# Side-chain replacements in a minibinder for a Tox-REase-5 domain-containing protein

The target was a Tox-REase-5 domain-containing protein from Acetivibrio straminisolvens, possibly a single domain of it. Its site comprised loop residues Ser32 to Ser34, Asn76, Phe77 and Tyr86 to Phe89, with helical Ser37, Met90 and Gly91. All structures and binding effects described here were predicted by computation rather than measured.

Target sequence: VGENRVLVHNANKYVKGTSKTLSGRWGDVNESMSDLSRAYQKQITGREGQAFLQNSVKFDGMKNGRLIEAKGSYNNFIDKNTGEFYDWFMGKQSLIDQAKRQIAASEGAPIDWYFMDEASMNATKSLFQDANINGINFIYEPLK

Starting binder, 73 residues: DPLNEDNYSEELVQNIHELSVLSKKAFAAGKSPAEFKKMAKAFIKKVPKKDRRTVKFLFKIFYKKFKAKVAAQ

Here is the predicted structure of the unmutated complex.
């Protein structure tokens, strides 16, 4: 399978961009996280103790040319009356900054953020709309 | 990971929220920063000891914002 090829047909309409090679690679990481967050990351990425590092930015994983982030529940920080994060939740800026770093490191590859909790996904989606962050795909997948 | 929200119990989150509400009420009532600080210190004494360090950290952030809002009036 040639690396450059540009051979077009494969099927591939198919082609190629589907076989796009990302510039990052898997590496070992030693992260502190809750048991729940660790279980979810393993469910979504299929790996434990590893991350996909691209352009000095960490992604929880990579699958089929797509960069992947696995997010646990932020439900305790969401105001149930509005569906939005509480104004005092300090993790809002961290989420925004992480998304910006990941988008800058992606080289145009799709980025999928998986959430175990639908309220958390919706609050993050609203936060990113307000911050004009475009380039993250949101996927709800509950913990099995 | 600073985004690991599993470390915050529901009780801790409720106390942080109540402190945020106290800040908003104090500002609406025209309290000075010093008056808000005194009210917040009294509130924090009622928070369980295991959670006070975290609630005090958030108080510092709310106090800074409170002072800025008062200065902008």
């Amino acid at each position: 399978v040639g690396e450059n090829r540009v051979l077009v047909h494969n099927a591939n309409k198919y082609v190629k961009g589907t076989s796009k090679t990302l510039s990052g690679r898997w590496g070992d990481v030693n992260e502190s996280m809750s048991d729940l967050s660790r279980a979810y990351q393993k469910q979504i990425t299929g790996r434990e103790g590893q991350a996909f590092l691209q352009n000095s930015v960490k992604f929880d994983g990579m699958k089929n040319g797509r960069l992947i982030e696995a997010k646990g529940s932020y439900n305790n920080f969401i105001d149930k009356n509005t569906g939005e994060f509480y104004d005092w939740f300090m993790g809002k800026q961290s989420l925004i900054d992480q998304a910006k770093r990941q988008i800058a490191a992606s080289e145009g590859a799709p980025i999928d953020w998986y959430f175990m909790d639908e309220a958390s996904m919706n609050a993050t989606k609203s936060l990113f709309q307000d911050a004009n962050i475009n380039g993250i795909n949101f996927i709800y997948e509950p913990l099995k | 990971d600073p985004l690991n929200e599993d470390n915050y119990s529901e009780e801790l989150v409720q106390n942080i929220h109540e402190l945020s509400v106290l800040s908003k009420k104090a500002f609406a009532a025209g309290k000075s920063p010093a008056e808000f600080k005194k009210m917040a210190k009294a509130f924090i004494k009622k928070v369980p000891k295991k959670d006070r360090r975290t609630v005090k950290f958030l108080f510092k952030i709310f106090y800074k914002k409170f002072k800025a809002k008062v200065a902008a009036q």

The binder initially met the target through its N-terminal loop and helices 1 and 3. Each candidate was built on the running best and compared with it. Replacements always refer to the binder.

## Y8K + H17L

Y8K + H17L was predicted to be unfavorable for binding. Binder loop residue Tyr8 had rested against target Phe77 and formed a backbone hydrogen bond to Asn76, while His17 in helix 1 had contacted target Tyr86 and Trp88. The candidate could not be placed reliably, perhaps because both replacements removed rings from an aromatic surface.

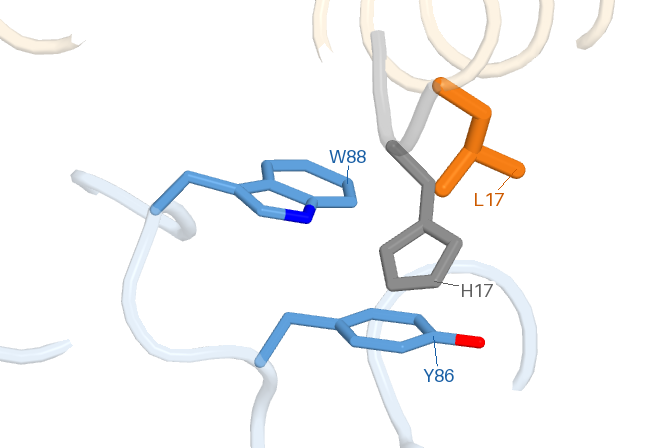
H17L near target Tyr86 and Trp88, with the old side chain gray, the new one orange and target residues blue. These views use one predicted model apiece and draw its polar contacts as dashes; a bond that most other predictions lack is treated as absent in the text.

## E5N + K24F

For E5N + K24F, the computed verdict was a loss. Binder Glu5, in the loop, had lain against target Tyr74 and Phe77, and Lys24 in helix 1 had formed a salt bridge with target Asp87. No dependable binding mode emerged. Phenylalanine cannot pair with a carboxylate, although the shorter residue 5 may also have contributed.

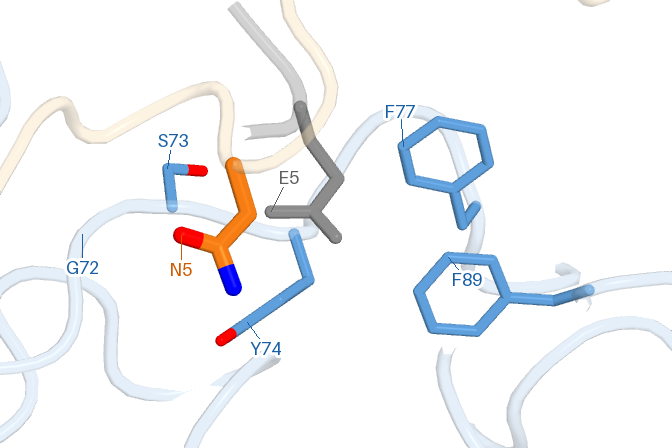
E5N, overlaid on the earlier pose, near target Tyr74, Phe77 and Phe89.

## E10Q + V13L + I16M + H17L

E10Q + V13L + I16M + H17L destabilized the modelled complex. Along binder helix 1, Glu10 had grazed target Asn76, Val13 had met Asn76, Phe77 and Trp88, and Ile16 and His17 had both touched Trp88. The new arrangement was uncertain. Longer side chains may have crowded this face, but no single replacement could be blamed.

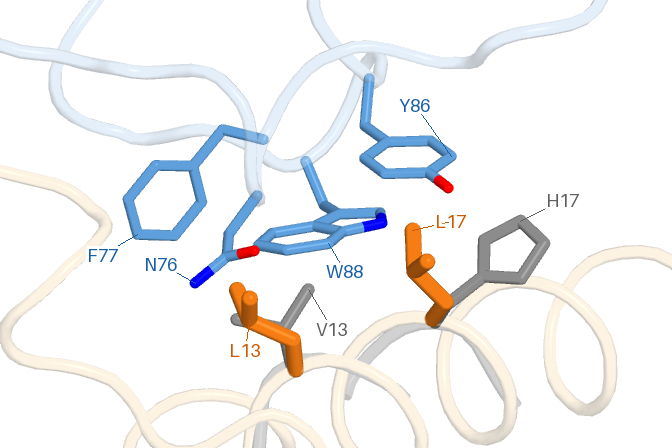
V13L and H17L, overlaid on the earlier pose, near target Asn76, Phe77, Tyr86 and Trp88.

## V13A + I16V + K24A + I61L

The V13A + I16V + K24A + I61L variant was predicted to bind worse. It shortened two binder side chains beside target Trp88, removed the charge that paired with target Asp87, and reshaped helix 3 residue 61, which had contacted target Met90. Without a trustworthy model of the complex, these effects could not be separated.

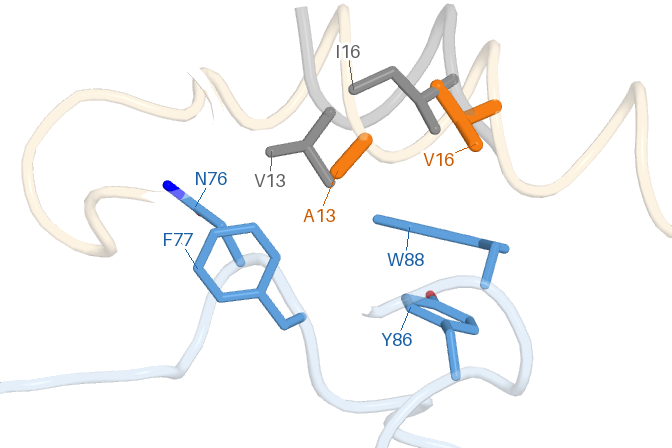
V13A and I16V near target Asn76, Phe77, Tyr86 and Trp88.

## E5L + S20Q

Here E5L + S20Q lowered predicted binding, and the binder's position was unresolved. Leucine might have suited target Tyr74 and Phe77, the neighbors of binder Glu5. However, the small Ser20 in helix 1 had lain against target Trp88, where glutamine possibly lacked room.

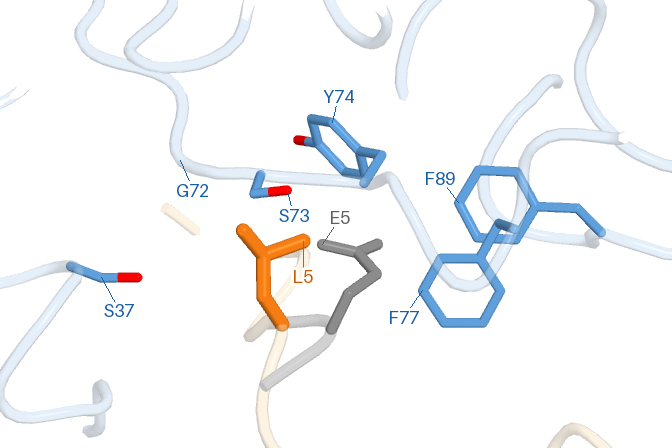
E5L near target Tyr74, Phe77 and Phe89.

## Y8W + L58M

The binder carrying Y8W + L58M outperformed the running best in predicted binding and replaced it. Binder Trp8 gave up the backbone hydrogen bond to target Asn76 but reached both Phe77 and Trp88, plausibly through its larger ring. Met58 in helix 3 also met target Trp88, whereas Leu58 had made no steady contact.

The binder shifted, bringing its Leu3 against target Met90. Binder Asp6 lost its packing and hydrogen bond with target Ser34, and binder His17 left target Trp88. Added nonpolar contact may have outweighed these losses.

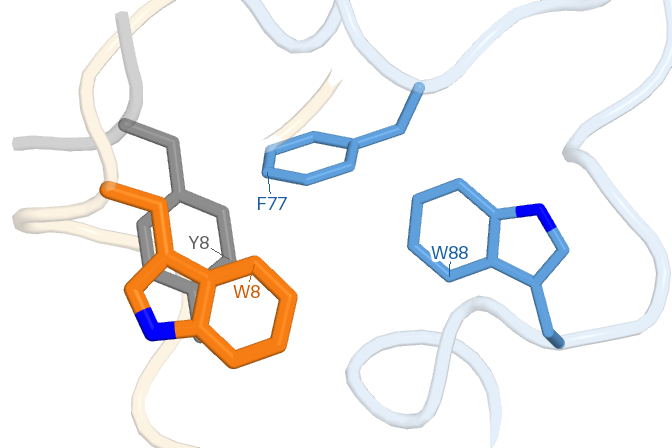
Y8W near target Phe77 and Trp88.

## E5V + M58L

E5V + M58L was predicted to be strongly unfavorable and yielded no reliable placement. In the running best, binder Glu5 lay against target Phe77, Phe89 and Met90 and hydrogen-bonded to the backbone of Met90 and Gly91. Valine has neither that reach nor a polar group. The reversion at binder position 58 also removed the methionine that had met target Trp88.

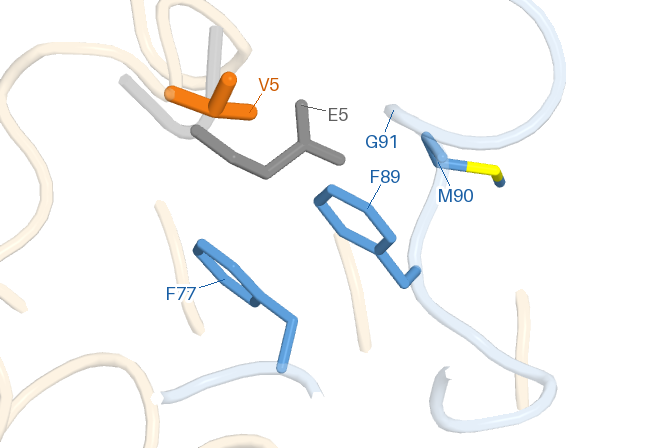
E5V, overlaid on the earlier pose, near target Phe77, Phe89, Met90 and Gly91.

## L3F

The computed verdict on L3F was a loss. Binder loop residue Leu3 had rested on target Met90, but the binder moved and Phe3 only brushed target Ser73. The rigid ring apparently could not take over the leucine's place.

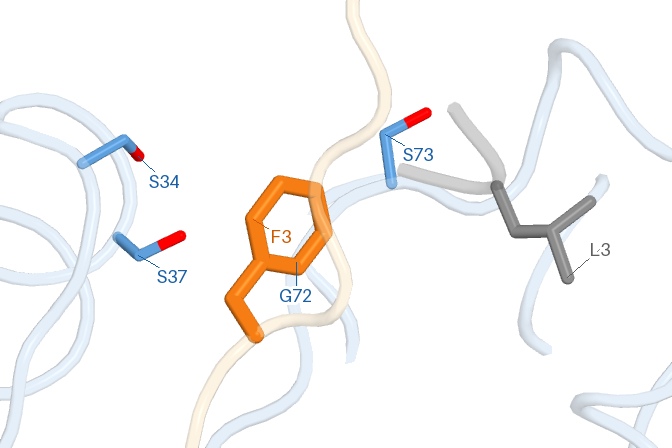
L3F, with the old binder overlaid on the new pose, near target Ser34, Ser37, Gly72 and Ser73.

## E5D + N15L + H17T + I44L

E5D + N15L + H17T + I44L greatly destabilized the predicted complex, leaving its geometry undetermined. Aspartate kept the charge of binder Glu5 but may have fallen short of the target backbone at Met90 and Gly91. Thr17 removed the ring that had met target Tyr86. Binder Asn15 (helix 1) and Ile44 (helix 2) had lacked stable target contacts, though indirect effects remained possible.

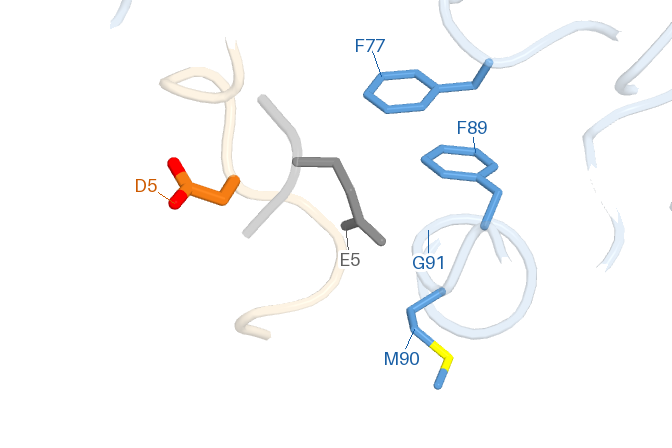
E5D, overlaid on the earlier pose, near target Phe77, Phe89, Met90 and Gly91.

## E5F + S9T + E10Y + I16V

The E5F + S9T + E10Y + I16V variant was predicted to bind better and became the running best. Binder Phe5 traded the glutamate's hydrogen bonds for packing across target Phe77, Phe89, Met90 and Gly91, a largely nonpolar patch suited to an aromatic ring. Binder Tyr10 settled against target Asn76, which Glu10 had only skimmed.

Binder Thr9 newly grazed target Asn76, and Val16 retained the contact with target Trp88. Binder Asp6 returned to target Ser34, hydrogen-bonding to its side chain and backbone. The gain belonged to the set as a whole.

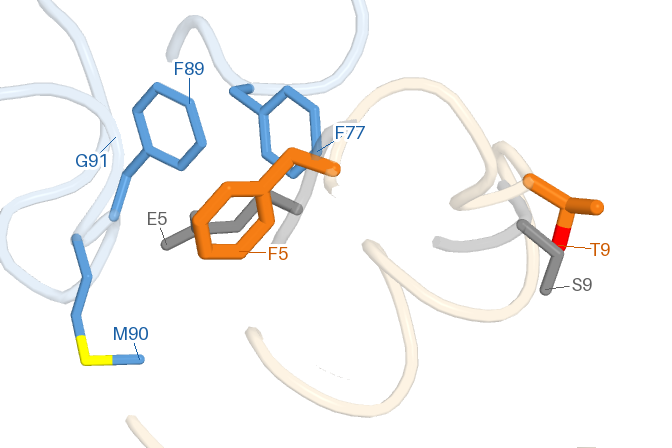
E5F and S9T near target Phe77, Phe89, Met90 and Gly91.

## F5E + W8F + Y10E + F57Q

Here F5E + W8F + Y10E + F57Q reduced predicted binding. Binder Glu5 met target Tyr74 and Phe77 but left Phe89, Met90 and Gly91. Binder Phe8 kept target Phe77 and formed a backbone hydrogen bond to Asn76, yet no longer reached Trp88. Binder Glu10 hardly met target Asn76, and Gln57 in helix 3 lost a faint contact with target Met90.

Binder Asp6 also released target Ser34. A renewed contact between binder Met58 and target Trp88 apparently could not offset the reduced aromatic packing and lost hydrogen bonds.

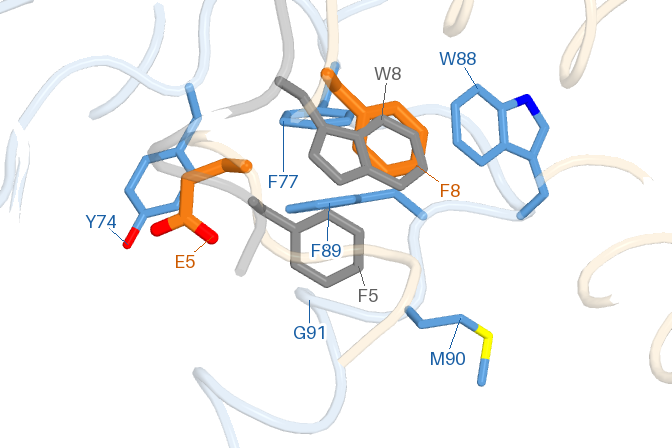
F5E and W8F near target Tyr74, Phe77, Trp88, Phe89, Met90 and Gly91.

## F5R + D6S + Q14L + F62M

The binder carrying F5R + D6S + Q14L + F62M fell far below the running best in predicted binding. Its position changed, and its Arg5 left the nonpolar patch to graze target Ser34. Binder Ser6 kept none of the aspartate's hydrogen bonds to target Ser34 and Ser37, and Leu14 in helix 1 lost marginal contacts with target Asn76 and Tyr86.

In binder helix 3, Met62 still met target Trp88, as Phe62 had, but Met58 lost target Met90, its partner in the running best. Disrupting adjacent loop anchors was a plausible cause of the decline.

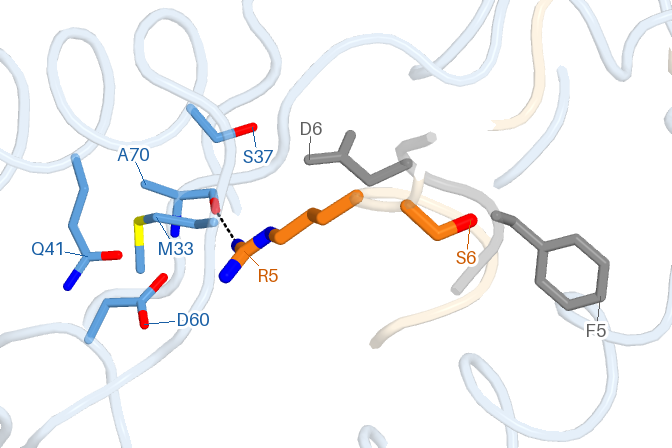
F5R and D6S, with the old binder overlaid on the new pose, near target Met33, Ser37, Gln41, Asp60 and Ala70.

## M58I

M58I was predicted to be favorable for binding and was carried forward. Binder Met58 had packed against target Met90, whereas Ile58 made only glancing contact, so the contacts did not explain the gain. The less flexible isoleucine may have fitted better within the binder.

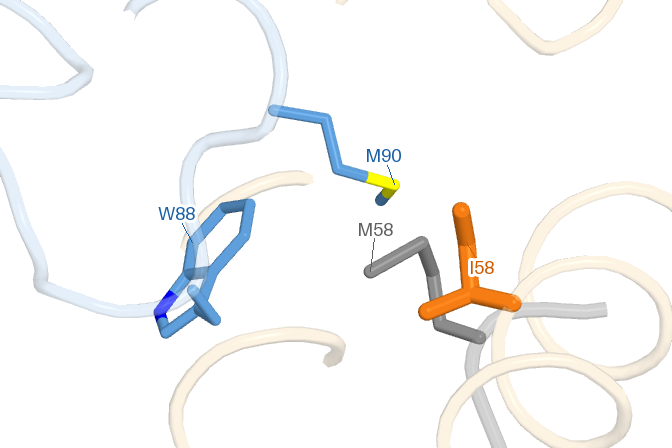
M58I near target Trp88 and Met90.

## N4Y + F5Y

For N4Y + F5Y, the predicted result was a loss. Binder loop residue Asn4 had skirted target Ser32, while Tyr4 hydrogen-bonded to the backbone of Ser34. Binder Tyr5 kept target Phe77 and Phe89 but exchanged packing on Met90 and Gly91 for a hydrogen bond to the Met90 backbone. Binder Asp6 lost its bond to the target Ser34 side chain. The new polar contacts apparently did not repay those displaced.

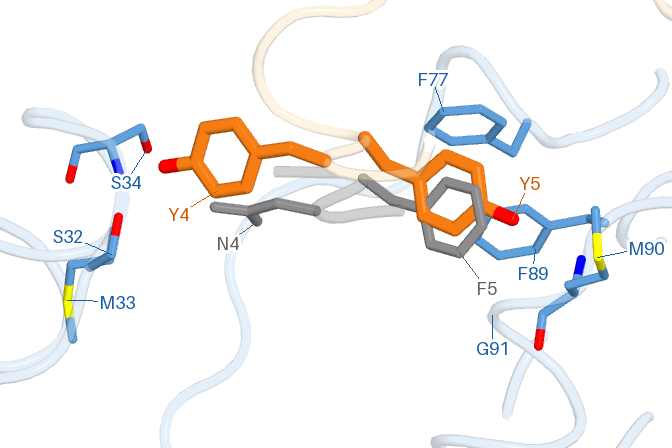
F5Y and N4Y near target Ser32, Ser34, Phe77, Phe89, Met90 and Gly91.

## L3A

L3A destabilized the modelled complex. Binder Leu3 had by then only a light contact with target Met90, and Ala3 had no persistent partner. Since phenylalanine had also fared worse, this position appeared to prefer a medium-sized aliphatic side chain.

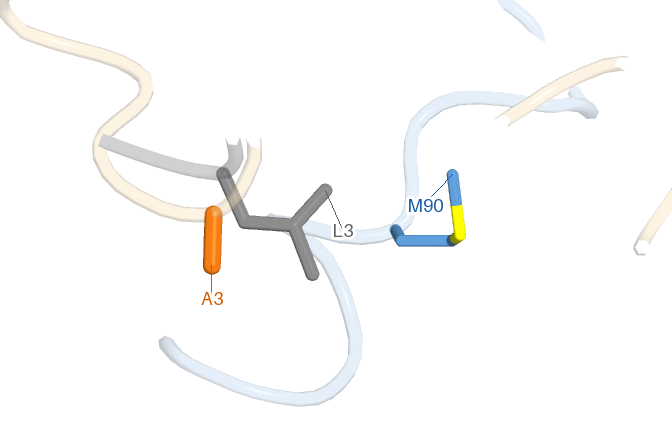
L3A near target Met90.

## Y63L

The Y63L variant was predicted to bind about as well as the running best and was not retained. Neither side chain at this position in binder helix 3 steadily engaged the target, consistent with the neutral result.

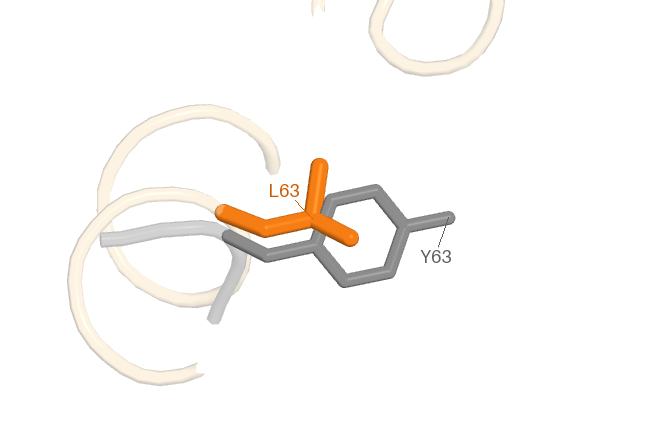
Y63L, with no target residue close enough to be drawn.

## N4G + Y10E

Here N4G + Y10E sharply lowered predicted binding. Binder Gly4 lost the slight contact with target Ser32, and Glu10 only grazed target Asn76, against which Tyr10 had packed. Binder Ile58 gained packing on target Met90 without rescuing the candidate. Glycine may have loosened the loop, compounding the loss of the ring.

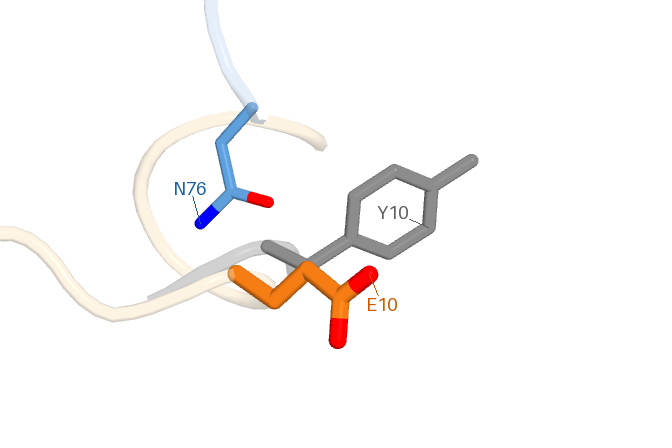
Y10E near target Asn76.

## The resulting design

The best design overall was the M58I candidate, which differed from the start by E5F + Y8W + S9T + E10Y + I16V + L58I. It was predicted to bind far better than the starting binder, with a confidently modelled interface.

Final sequence: DPLNFDNWTYELVQNVHELSVLSKKAFAAGKSPAEFKKMAKAFIKKVPKKDRRTVKFIFKIFYKKFKAKVAAQ

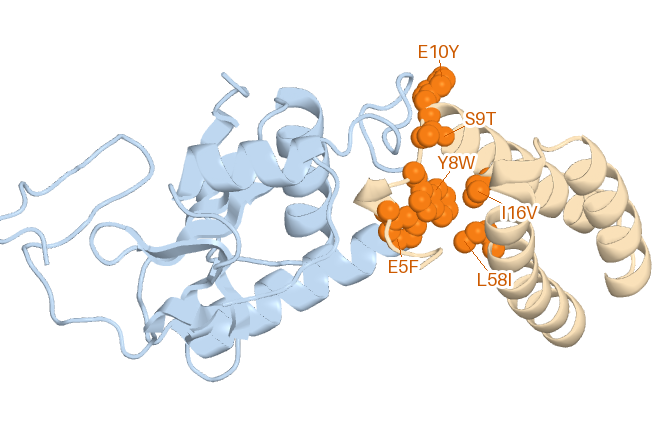
The whole final complex, with the target pale blue, the binder pale orange and side chains differing from the start as orange spheres.

## What the predictions favored at this site

The predictions favored aromatic side chains at three binder positions: Phe5 against target Phe77, Phe89, Met90 and Gly91, Trp8 against Phe77 and Trp88, and Tyr10 against Asn76. Target Trp88 was further enclosed by binder Val13, Val16, His17, Ser20 and Phe62, with His17 also hydrogen-bonding to it and contacting Tyr86.

The favored polar contacts joined binder Asp6 to target Ser34 and Ser37, and binder Lys24 to target Asp87. Near target Met90, the preferred binder residues were aliphatic: Leu3, Ile58 and Ile61.

The predictions disfavored alanine or phenylalanine at binder position 3. They also disfavored candidates that replaced Phe5, even with tyrosine, returned Tyr10 to glutamate, or removed Asp6, His17 or Lys24. Those replacements always came in combinations, so their individual costs remained uncertain.